Biochemist: The site on this ImmA/IrrE family metallo-endopeptidase from Weissella paramesenteroides mixes acidic and basic side chains across helices and loops. How does a nanobody satisfy one charge without repelling its neighbour?

The target is: MKLPNEVNVSGINYRVSEVNQIEHDDANWGVTIYETHQIQIKKSLDKERKRQIFIHEVLHAVFFESGYKEHDEEMIDRISTTLAGTLKKQGNSLNYLV

The starting nanobody is: QVQLVESGGGLVQPGGSLRLSCAASGFTFRFFWMNWYRQVPGQGLEWVTSISGDGGASYADSVKGRFTVSRDNPKSTVSLQMNSLKPEDTGVYYCMADRMASRRDEHWGQGTQVTVSS

Folding the sequences together gives this model.
């Protein structure tokens, strides 16, 4: 499955890109940049890791756009892991929400 | 304290099989990615396989179809079933746990030797 090139978070469109190196911190594998509405994910990662990083970075954007300007990185990590597993096991049940 | 302990290494003939195990403690296992790396003599570390907390696995091209990674979250263990072993699979195999996503907290085991030789 290919990463989308954008994601809409509460009406705000975040651009999603794969990059060779995360600016300002080559130790990170993803980043959410709120000021310019960008999500960047390190290109060299395998598909399964990219999937979970994508959910993690989207969750950062969700918290920020919900008014939580500061949020705990460990909390985001745990929630995104659980959410990824939850969504992966869904068949058509999420169609109810649209 | 985080601890990763590998086991199951040994000497095996080409075409043989081994099953490596890694027992983990000191952290909430299901939230960590578990990885296998190997150190081939005279070379750097080579990524072999990874498995997510939810069981999604990926493999290096050199081992696809021969190796299978699995995890048992209740028992905090990850295993690597290695079939159709080749001399080039010889090396020290390390278990590694990282907290994934946009952060890295790497924890490494001490390694277990796998030798494939006739």
């Amino acid at each position: 499955m290919k990463l989308p090139n954008e994601v809409n978070v509460s009406g705000i469109n975040y651009r999603v890109s794969e990059v060779n190196q995360i600016e300002h911190d080559d130790a990170n594998w993803g980043v959410t940049i709120y000021e310019t509405h960008q999500i960047q994910i390190k290109k060299s990662l395998d598909k399964e890791r990219k999937r979970q990083i994508f959910i993690h970075e989207v969750l950062h954007a969700v918290f920020f756009e919900s008014g939580y300007k500061e949020h705990d990185e460990e909390m985001i990590d745990r929630i995104s892991t659980t959410l990824a597993g939850t969504l992966k096991k869904q068949g058509n049940s999420l169609n109810y929400l649209v | 304290q985080v601890q990763l302990v590998e086991s199951g290494g040994g000497l095996v003939q080409p075409g043989g099989s081994l099953r490596l195990s890694c027992a983990a403690s000191g952290f909430t296992f299901r939230f960590f990615w578990m990885n296998w790396y190997r150190q081939v003599p005279g070379q750097g570390l080579e990524w072999v396989t990874s498995i997510s907390g939810d069981g999604g696995a990926s493999y290096a091209d050199s081992v696809k179809g021969r190796f299978t990674v699995s995890r048992d979250n209740p028992k905090s263990t990850v295993s690597l079933q290695m079939n159709s072993l080749k001399p080039e699979d010889t090396g020290v195999y390390y278990c590694m746990a990282d907290r994934m996503a946009s952060r890295r907290d790497e924890h490494w085991g001490q390694g277990t030797q796998v030798t494939v030789s006739s």

Structural biologist: Every structure and every effect on binding here is computed, not measured. Numbering runs sequentially along each chain, without an antibody scheme. Each mutant is built on and compared with the incumbent, the best design so far.

Biochemist: What do p.Arg99His and p.Ala101Lys do in the binder's CDR3?

Structural biologist: Predicted binding is essentially unchanged, so neither is kept. Arg99's salt bridge to target Asp77 becomes a hydrogen bond, and position 101 trades target His56 for Glu73.

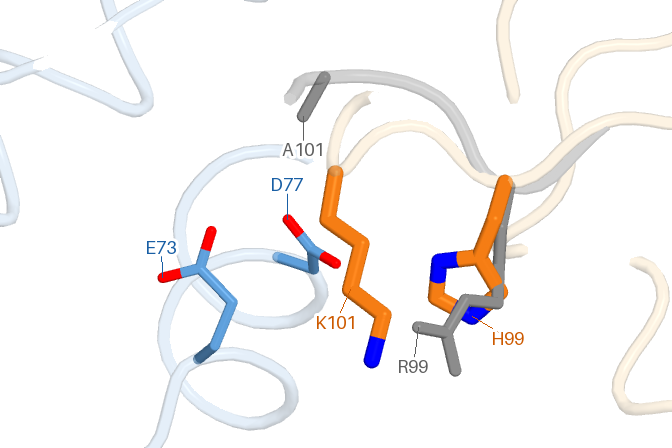
Changes p.Arg99His and p.Ala101Lys near target Glu73 and Asp77, with the old binder overlaid on the new pose (old side chains gray, new orange, target blue). In every panel, a dashed line is a polar contact in that particular model; the text follows the consensus of the predictions, so the two can differ.

Biochemist: And p.Ala101Met alone?

Structural biologist: It roughly ties in silico, and the incumbent stays. Methionine retains target His56, reaches Gly30 and Ile53, and bonds backbone to backbone with Trp29, to no evident benefit.

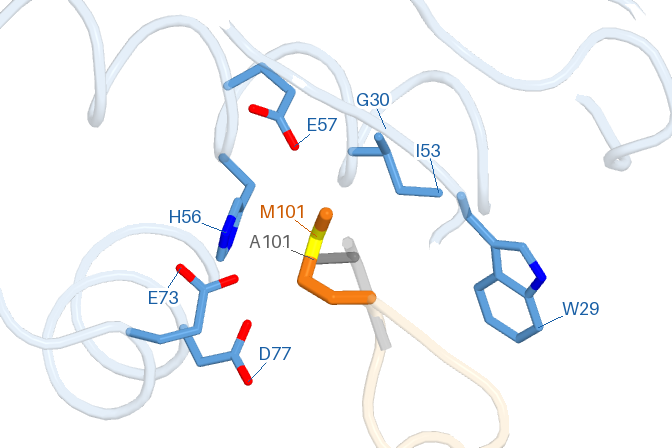
Change p.Ala101Met among target Trp29, Gly30, Ile53 and His56.

Biochemist: What about p.Trp33Tyr in CDR1 with p.Met100Ser in CDR3?

Structural biologist: This mutant outperforms in silico and becomes the incumbent. Trp33 lies against target Glu48, Arg49 and Gln52; tyrosine keeps the first two and hydrogen-bonds to target Asp46 and the Arg49 backbone. Ser100 gives up target Ile53, but its backbone bonds to Arg49. Binder Ser52 also gains a bond to target Glu48. Smaller, polar residues may suit this charged patch, though neither change is isolated.

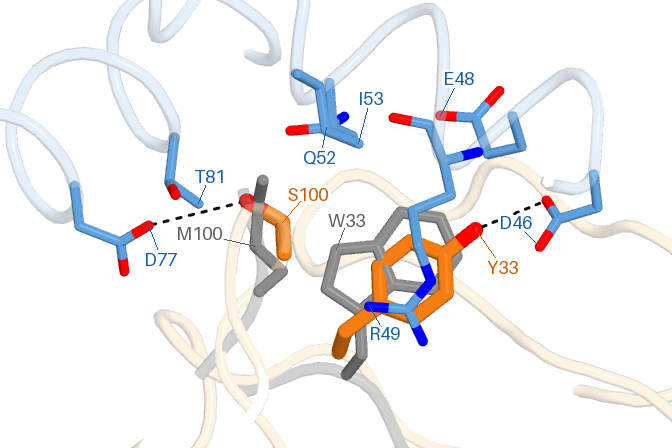
Changes p.Trp33Tyr and p.Met100Ser beside target Asp46, Glu48, Arg49 and Gln52.

Biochemist: How about p.Gly56Trp in CDR2 with p.Ser100Tyr?

Structural biologist: Predicted binding is sharply reduced, and the binder cannot be placed reliably. Gly56 skims target Glu48 and Lys88, and Ser100 sits against target Gln52, so large rings may not fit.

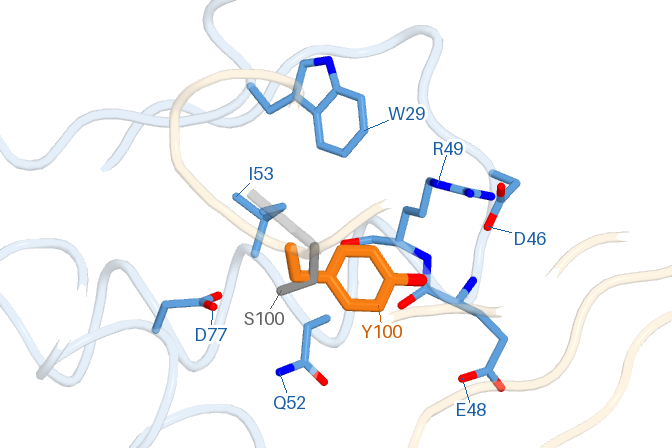
Change p.Ser100Tyr near target Trp29, Arg49, Gln52 and Ile53.

Biochemist: And p.Phe31Glu in CDR1 with p.Ser52Tyr in CDR2?

Structural biologist: They underperform badly in silico, leaving the pose uncertain. The ring resting on target Arg78 and Thr81 disappears, as does the small side chain bonding to target Glu48. Either loss could matter.

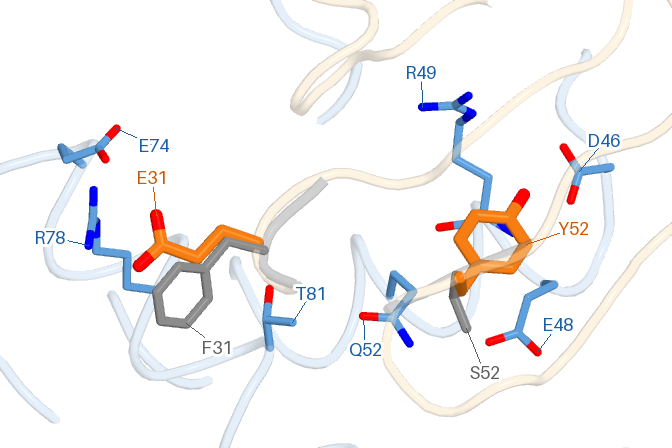
Changes p.Phe31Glu and p.Ser52Tyr, overlaid on the earlier pose, near target Glu48, Gln52, Arg78 and Thr81.

Biochemist: What follows from p.Asp54Thr in CDR2 and p.Arg103Ile in CDR3?

Structural biologist: Predicted binding is reduced. Asp54 forms salt bridges with target Arg51 and Lys88, whereas threonine retains only target Gly85. Position 103 moves from target Ala27 and Trp29 to Glu73 and Asp77. Lost charge pairing plausibly contributes.

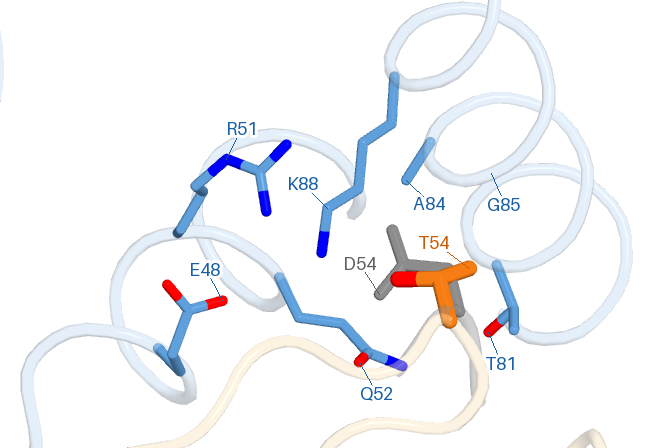
Change p.Asp54Thr facing target Arg51, Gly85 and Lys88.

Biochemist: And p.Gly56Tyr with CDR3's p.Asp98Glu?

Structural biologist: Predicted binding drops steeply. Glu98 preserves the salt bridge to target Arg49, and Tyr56 leans on target Glu48 and Lys88. However, binder Tyr33 and Ser52 lose their bonds to target Asp46 and Glu48, perhaps displaced by the added bulk.

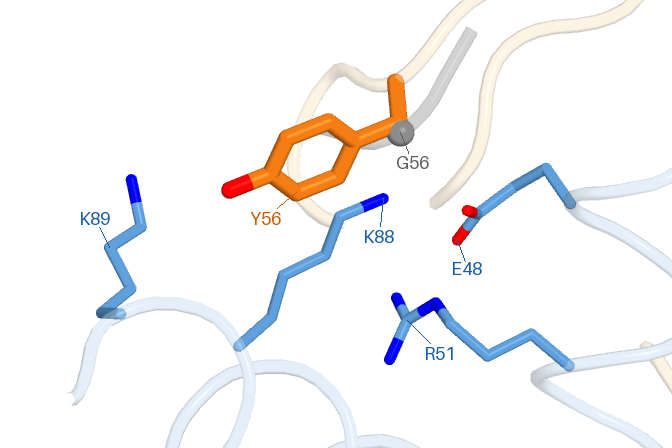
Change p.Gly56Tyr beside target Glu48 and Lys88.

Biochemist: What of p.Ser52Arg with CDR3's p.Arg104Gly?

Structural biologist: The pair greatly underperforms in silico, with no dependable pose. Arginine may be too long for serine's place against target Glu48 and Gln52, while glycine cannot supply Arg104's salt bridge to target Asp25.

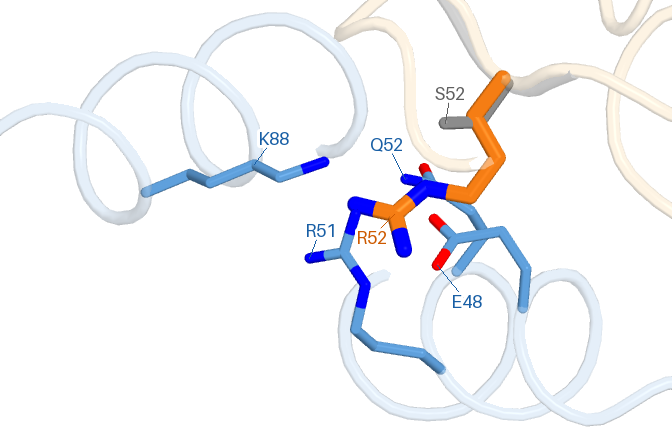
Change p.Ser52Arg, overlaid on the earlier pose, near target Glu48, Arg51 and Gln52.

Biochemist: And p.Ala57Thr in CDR2?

Structural biologist: Predicted binding is improved, making this the incumbent. Either residue only grazes target Glu48, so local contacts don't explain it. The effect may be indirect, since binder Tyr33 now reaches target Gln52, and binder Asp54 meets target Ala84.

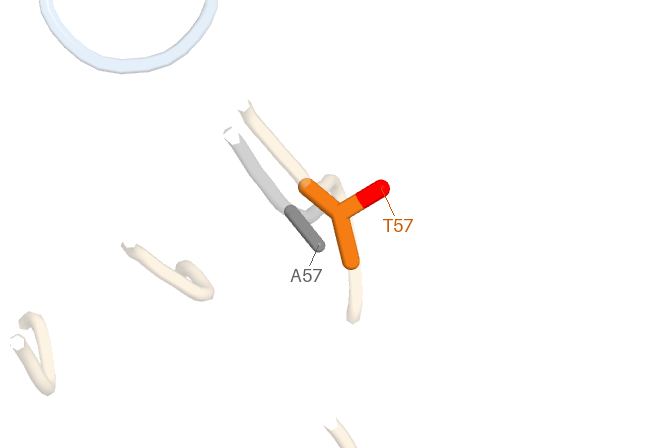
Change p.Ala57Thr, with no target residue close enough to draw.

Biochemist: What does p.Tyr33Gln do?

Structural biologist: It severely reduces predicted binding, and no trustworthy pose emerges. Glutamine can hydrogen-bond, but presumably cannot replace a ring spread across target Glu48, Arg49 and Gln52.

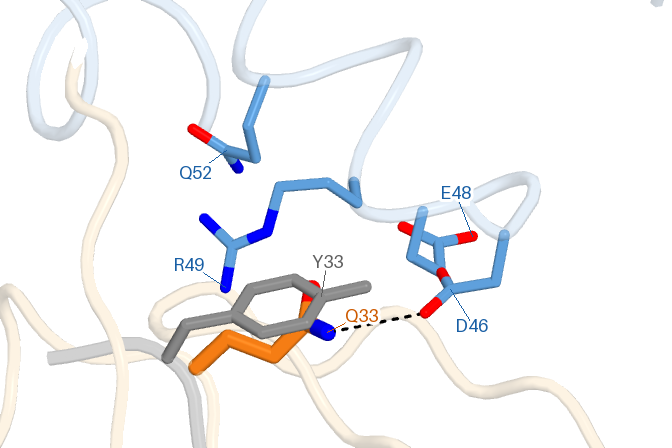
Change p.Tyr33Gln near target Asp46, Glu48, Arg49 and Gln52.

Biochemist: How do p.Ser52Thr and p.Gly55Leu fare in CDR2?

Structural biologist: They underperform heavily in silico. Despite keeping a hydroxyl, Thr52 loses the bond to target Glu48, and Leu55, like glycine, hardly meets target Lys88. New hydrogen bonds from binder Ser102 apparently cannot compensate.

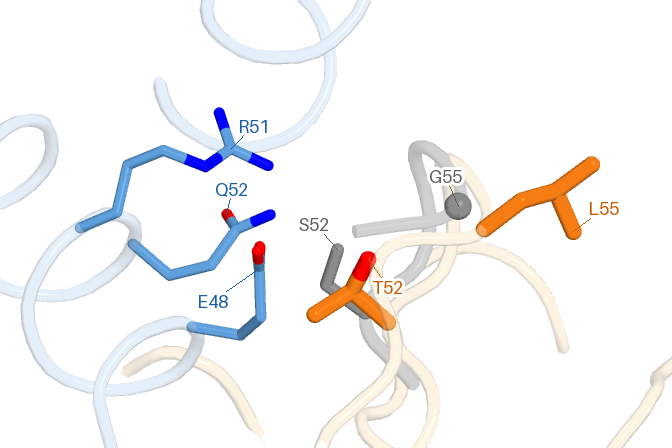
Changes p.Ser52Thr and p.Gly55Leu near target Glu48, Arg51 and Gln52.

Biochemist: And CDR2's p.Ser58Thr with p.Arg104Ile?

Structural biologist: Predicted binding is reduced. Thr58 still touches target Asp46 but lacks serine's hydrogen bond to it, and position 104 loosens against target Ala27. Either could be responsible.

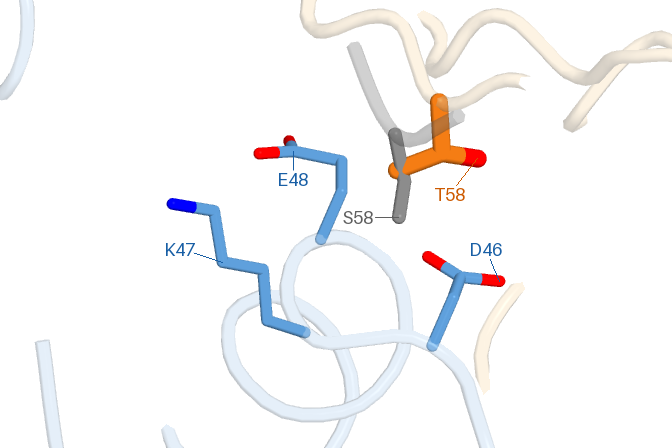
Change p.Ser58Thr beside target Asp46, Lys47 and Glu48.

Biochemist: What about CDR1's p.Phe32Ala with p.Thr57Ser?

Structural biologist: This mutant outperforms in silico, and both changes carry forward. Position 32 has no persistent target contact before or after, and 57 still just brushes target Glu48. Binder Thr28 gains a hydrogen bond to target Arg78, suggesting that CDR1 resettles, although binder Asn35 loses its bond to target Arg49.

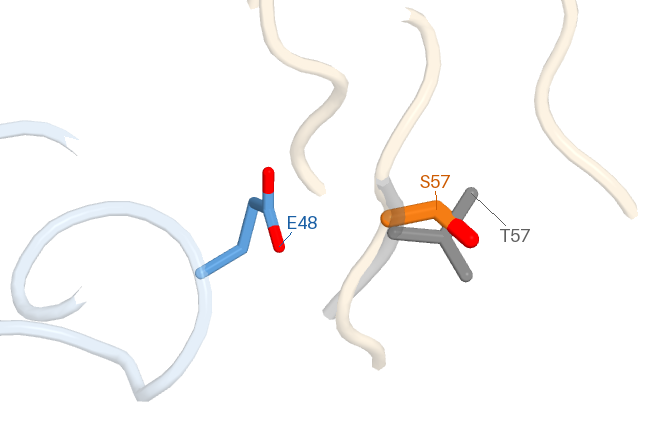
Change p.Thr57Ser near target Glu48.

Biochemist: And p.Phe31Tyr with p.Gly56Ser?

Structural biologist: Together they reduce predicted binding. Tyrosine keeps phenylalanine's contacts with target Arg78 and Thr81. Ser56 settles against target Glu48, which binder Ser52 releases, and binder Asp54 loses its salt bridge to target Lys88.

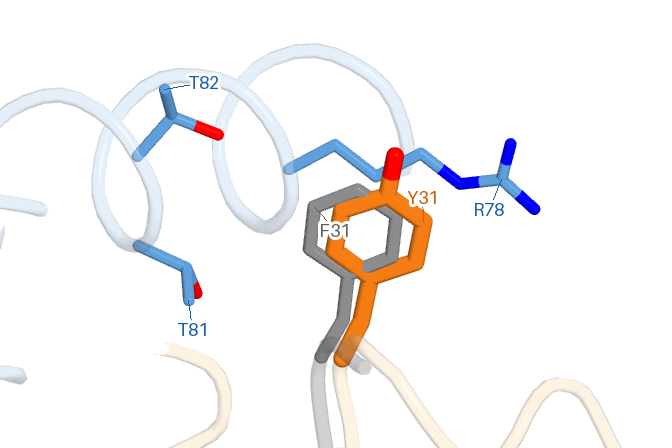
Change p.Phe31Tyr beside target Arg78, Thr81 and Thr82.

Biochemist: What does p.Gly56Ser do by itself?

Structural biologist: It also underperforms in silico. Serine gains a hydrogen bond to target Lys88, yet binder Ser52 again loses target Glu48, as in the Tyr56 mutant. A side chain here seems to disturb that pairing.

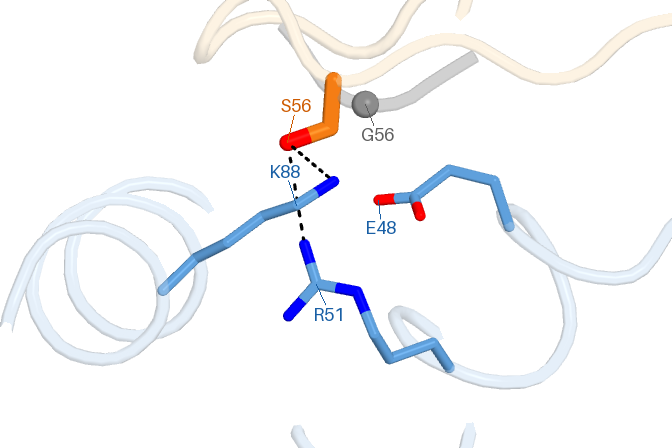
Change p.Gly56Ser among target Glu48, Arg51 and Lys88.

Biochemist: And CDR1's p.Arg30Glu with p.Arg104Ile?

Structural biologist: Predicted binding is greatly reduced. Position 30 stays marginal near target Thr81, and Ile104 preserves the contacts with target Ala27 and Trp29. Binder Arg103 lets go of target Ala27 and Asn28, but the contacts hardly explain so large a drop.

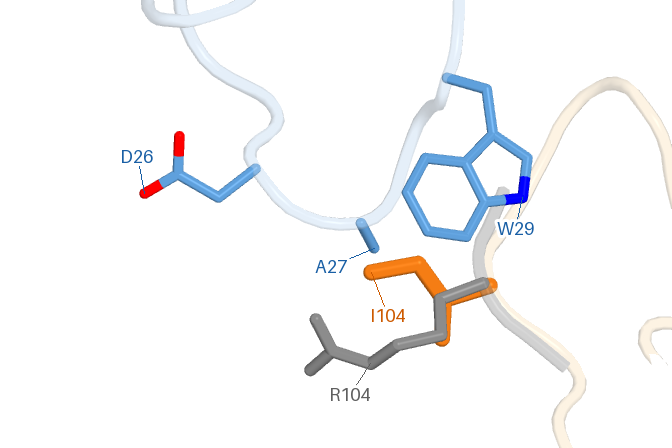
Change p.Arg104Ile beside target Asp26, Ala27 and Trp29.

Biochemist: How does p.Tyr33Ala fare?

Structural biologist: It falls far below the incumbent in silico, without a credible pose. A methyl offers neither the ring nor the hydroxyl that bonds to target Asp46. Taken with the glutamine mutant, this suggests the aromatic surface matters.

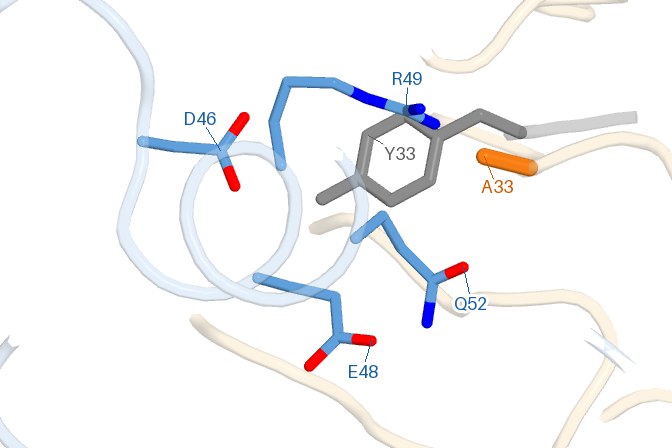
Change p.Tyr33Ala facing target Asp46, Glu48, Arg49 and Gln52.

Biochemist: And p.Phe31Lys with p.Ser58Trp?

Structural biologist: Predicted binding is much reduced, and the placement is unresolved. Lysine may be repelled by target Arg78, where phenylalanine rests, and tryptophan may crowd serine's partner, target Asp46.

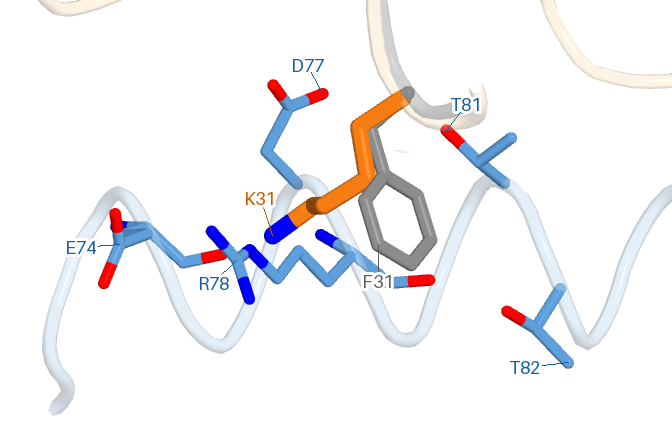
Change p.Phe31Lys, overlaid on the earlier pose, near target Arg78 and Thr81.

Biochemist: What about p.Ser50Asp in CDR2?

Structural biologist: It underperforms in silico. Serine scarcely reaches target Asp46, whereas aspartate puts a like charge beside it. Repulsion probably explains why binder Tyr33 loses its hold on that residue.

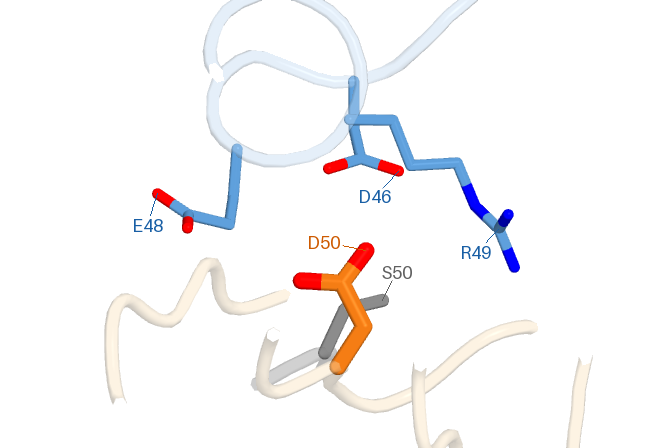
Change p.Ser50Asp near target Asp46, Glu48 and Arg49.

Biochemist: Which design is best overall?

Structural biologist: The one carrying p.Phe32Ala, p.Trp33Tyr, p.Ala57Ser and p.Met100Ser relative to the start, which it far outperforms in silico. Confidence in its predicted interface is moderate.

Its sequence is: QVQLVESGGGLVQPGGSLRLSCAASGFTFRFAYMNWYRQVPGQGLEWVTSISGDGGSSYADSVKGRFTVSRDNPKSTVSLQMNSLKPEDTGVYYCMADRSASRRDEHWGQGTQVTVSS

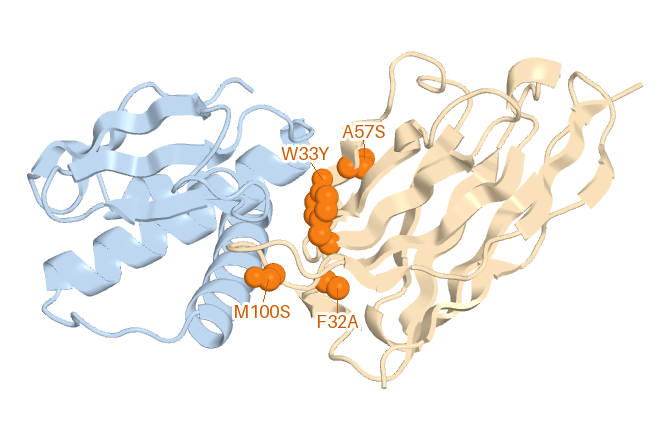
The whole complex, target pale blue and binder pale orange, with side chains differing from the start as orange spheres.

Biochemist: So what does this target want from a binder?

Structural biologist: The predictions favor tyrosine at binder position 33, covering target Glu48, Arg49 and Gln52 while bonding to Asp46. Around it they favor small serines at 52 and 58, bonding to target Glu48 and Asp46, and glycine at 56. Binder Asp54 pairs with target Arg51 and Lys88, and binder Asp98 with target Arg49. Binder Phe31 supplies a ring for target Arg78 and Thr81, while the CDR3 backbone bonds to target Ala27 and Trp29.

They disfavor removing the ring at 33, adding a side chain at 56 or placing an acid at 50. Bulk at 52 or 58, charge at 31, and loss of Asp54 or Arg104 also look worth avoiding, though that evidence comes only from paired changes.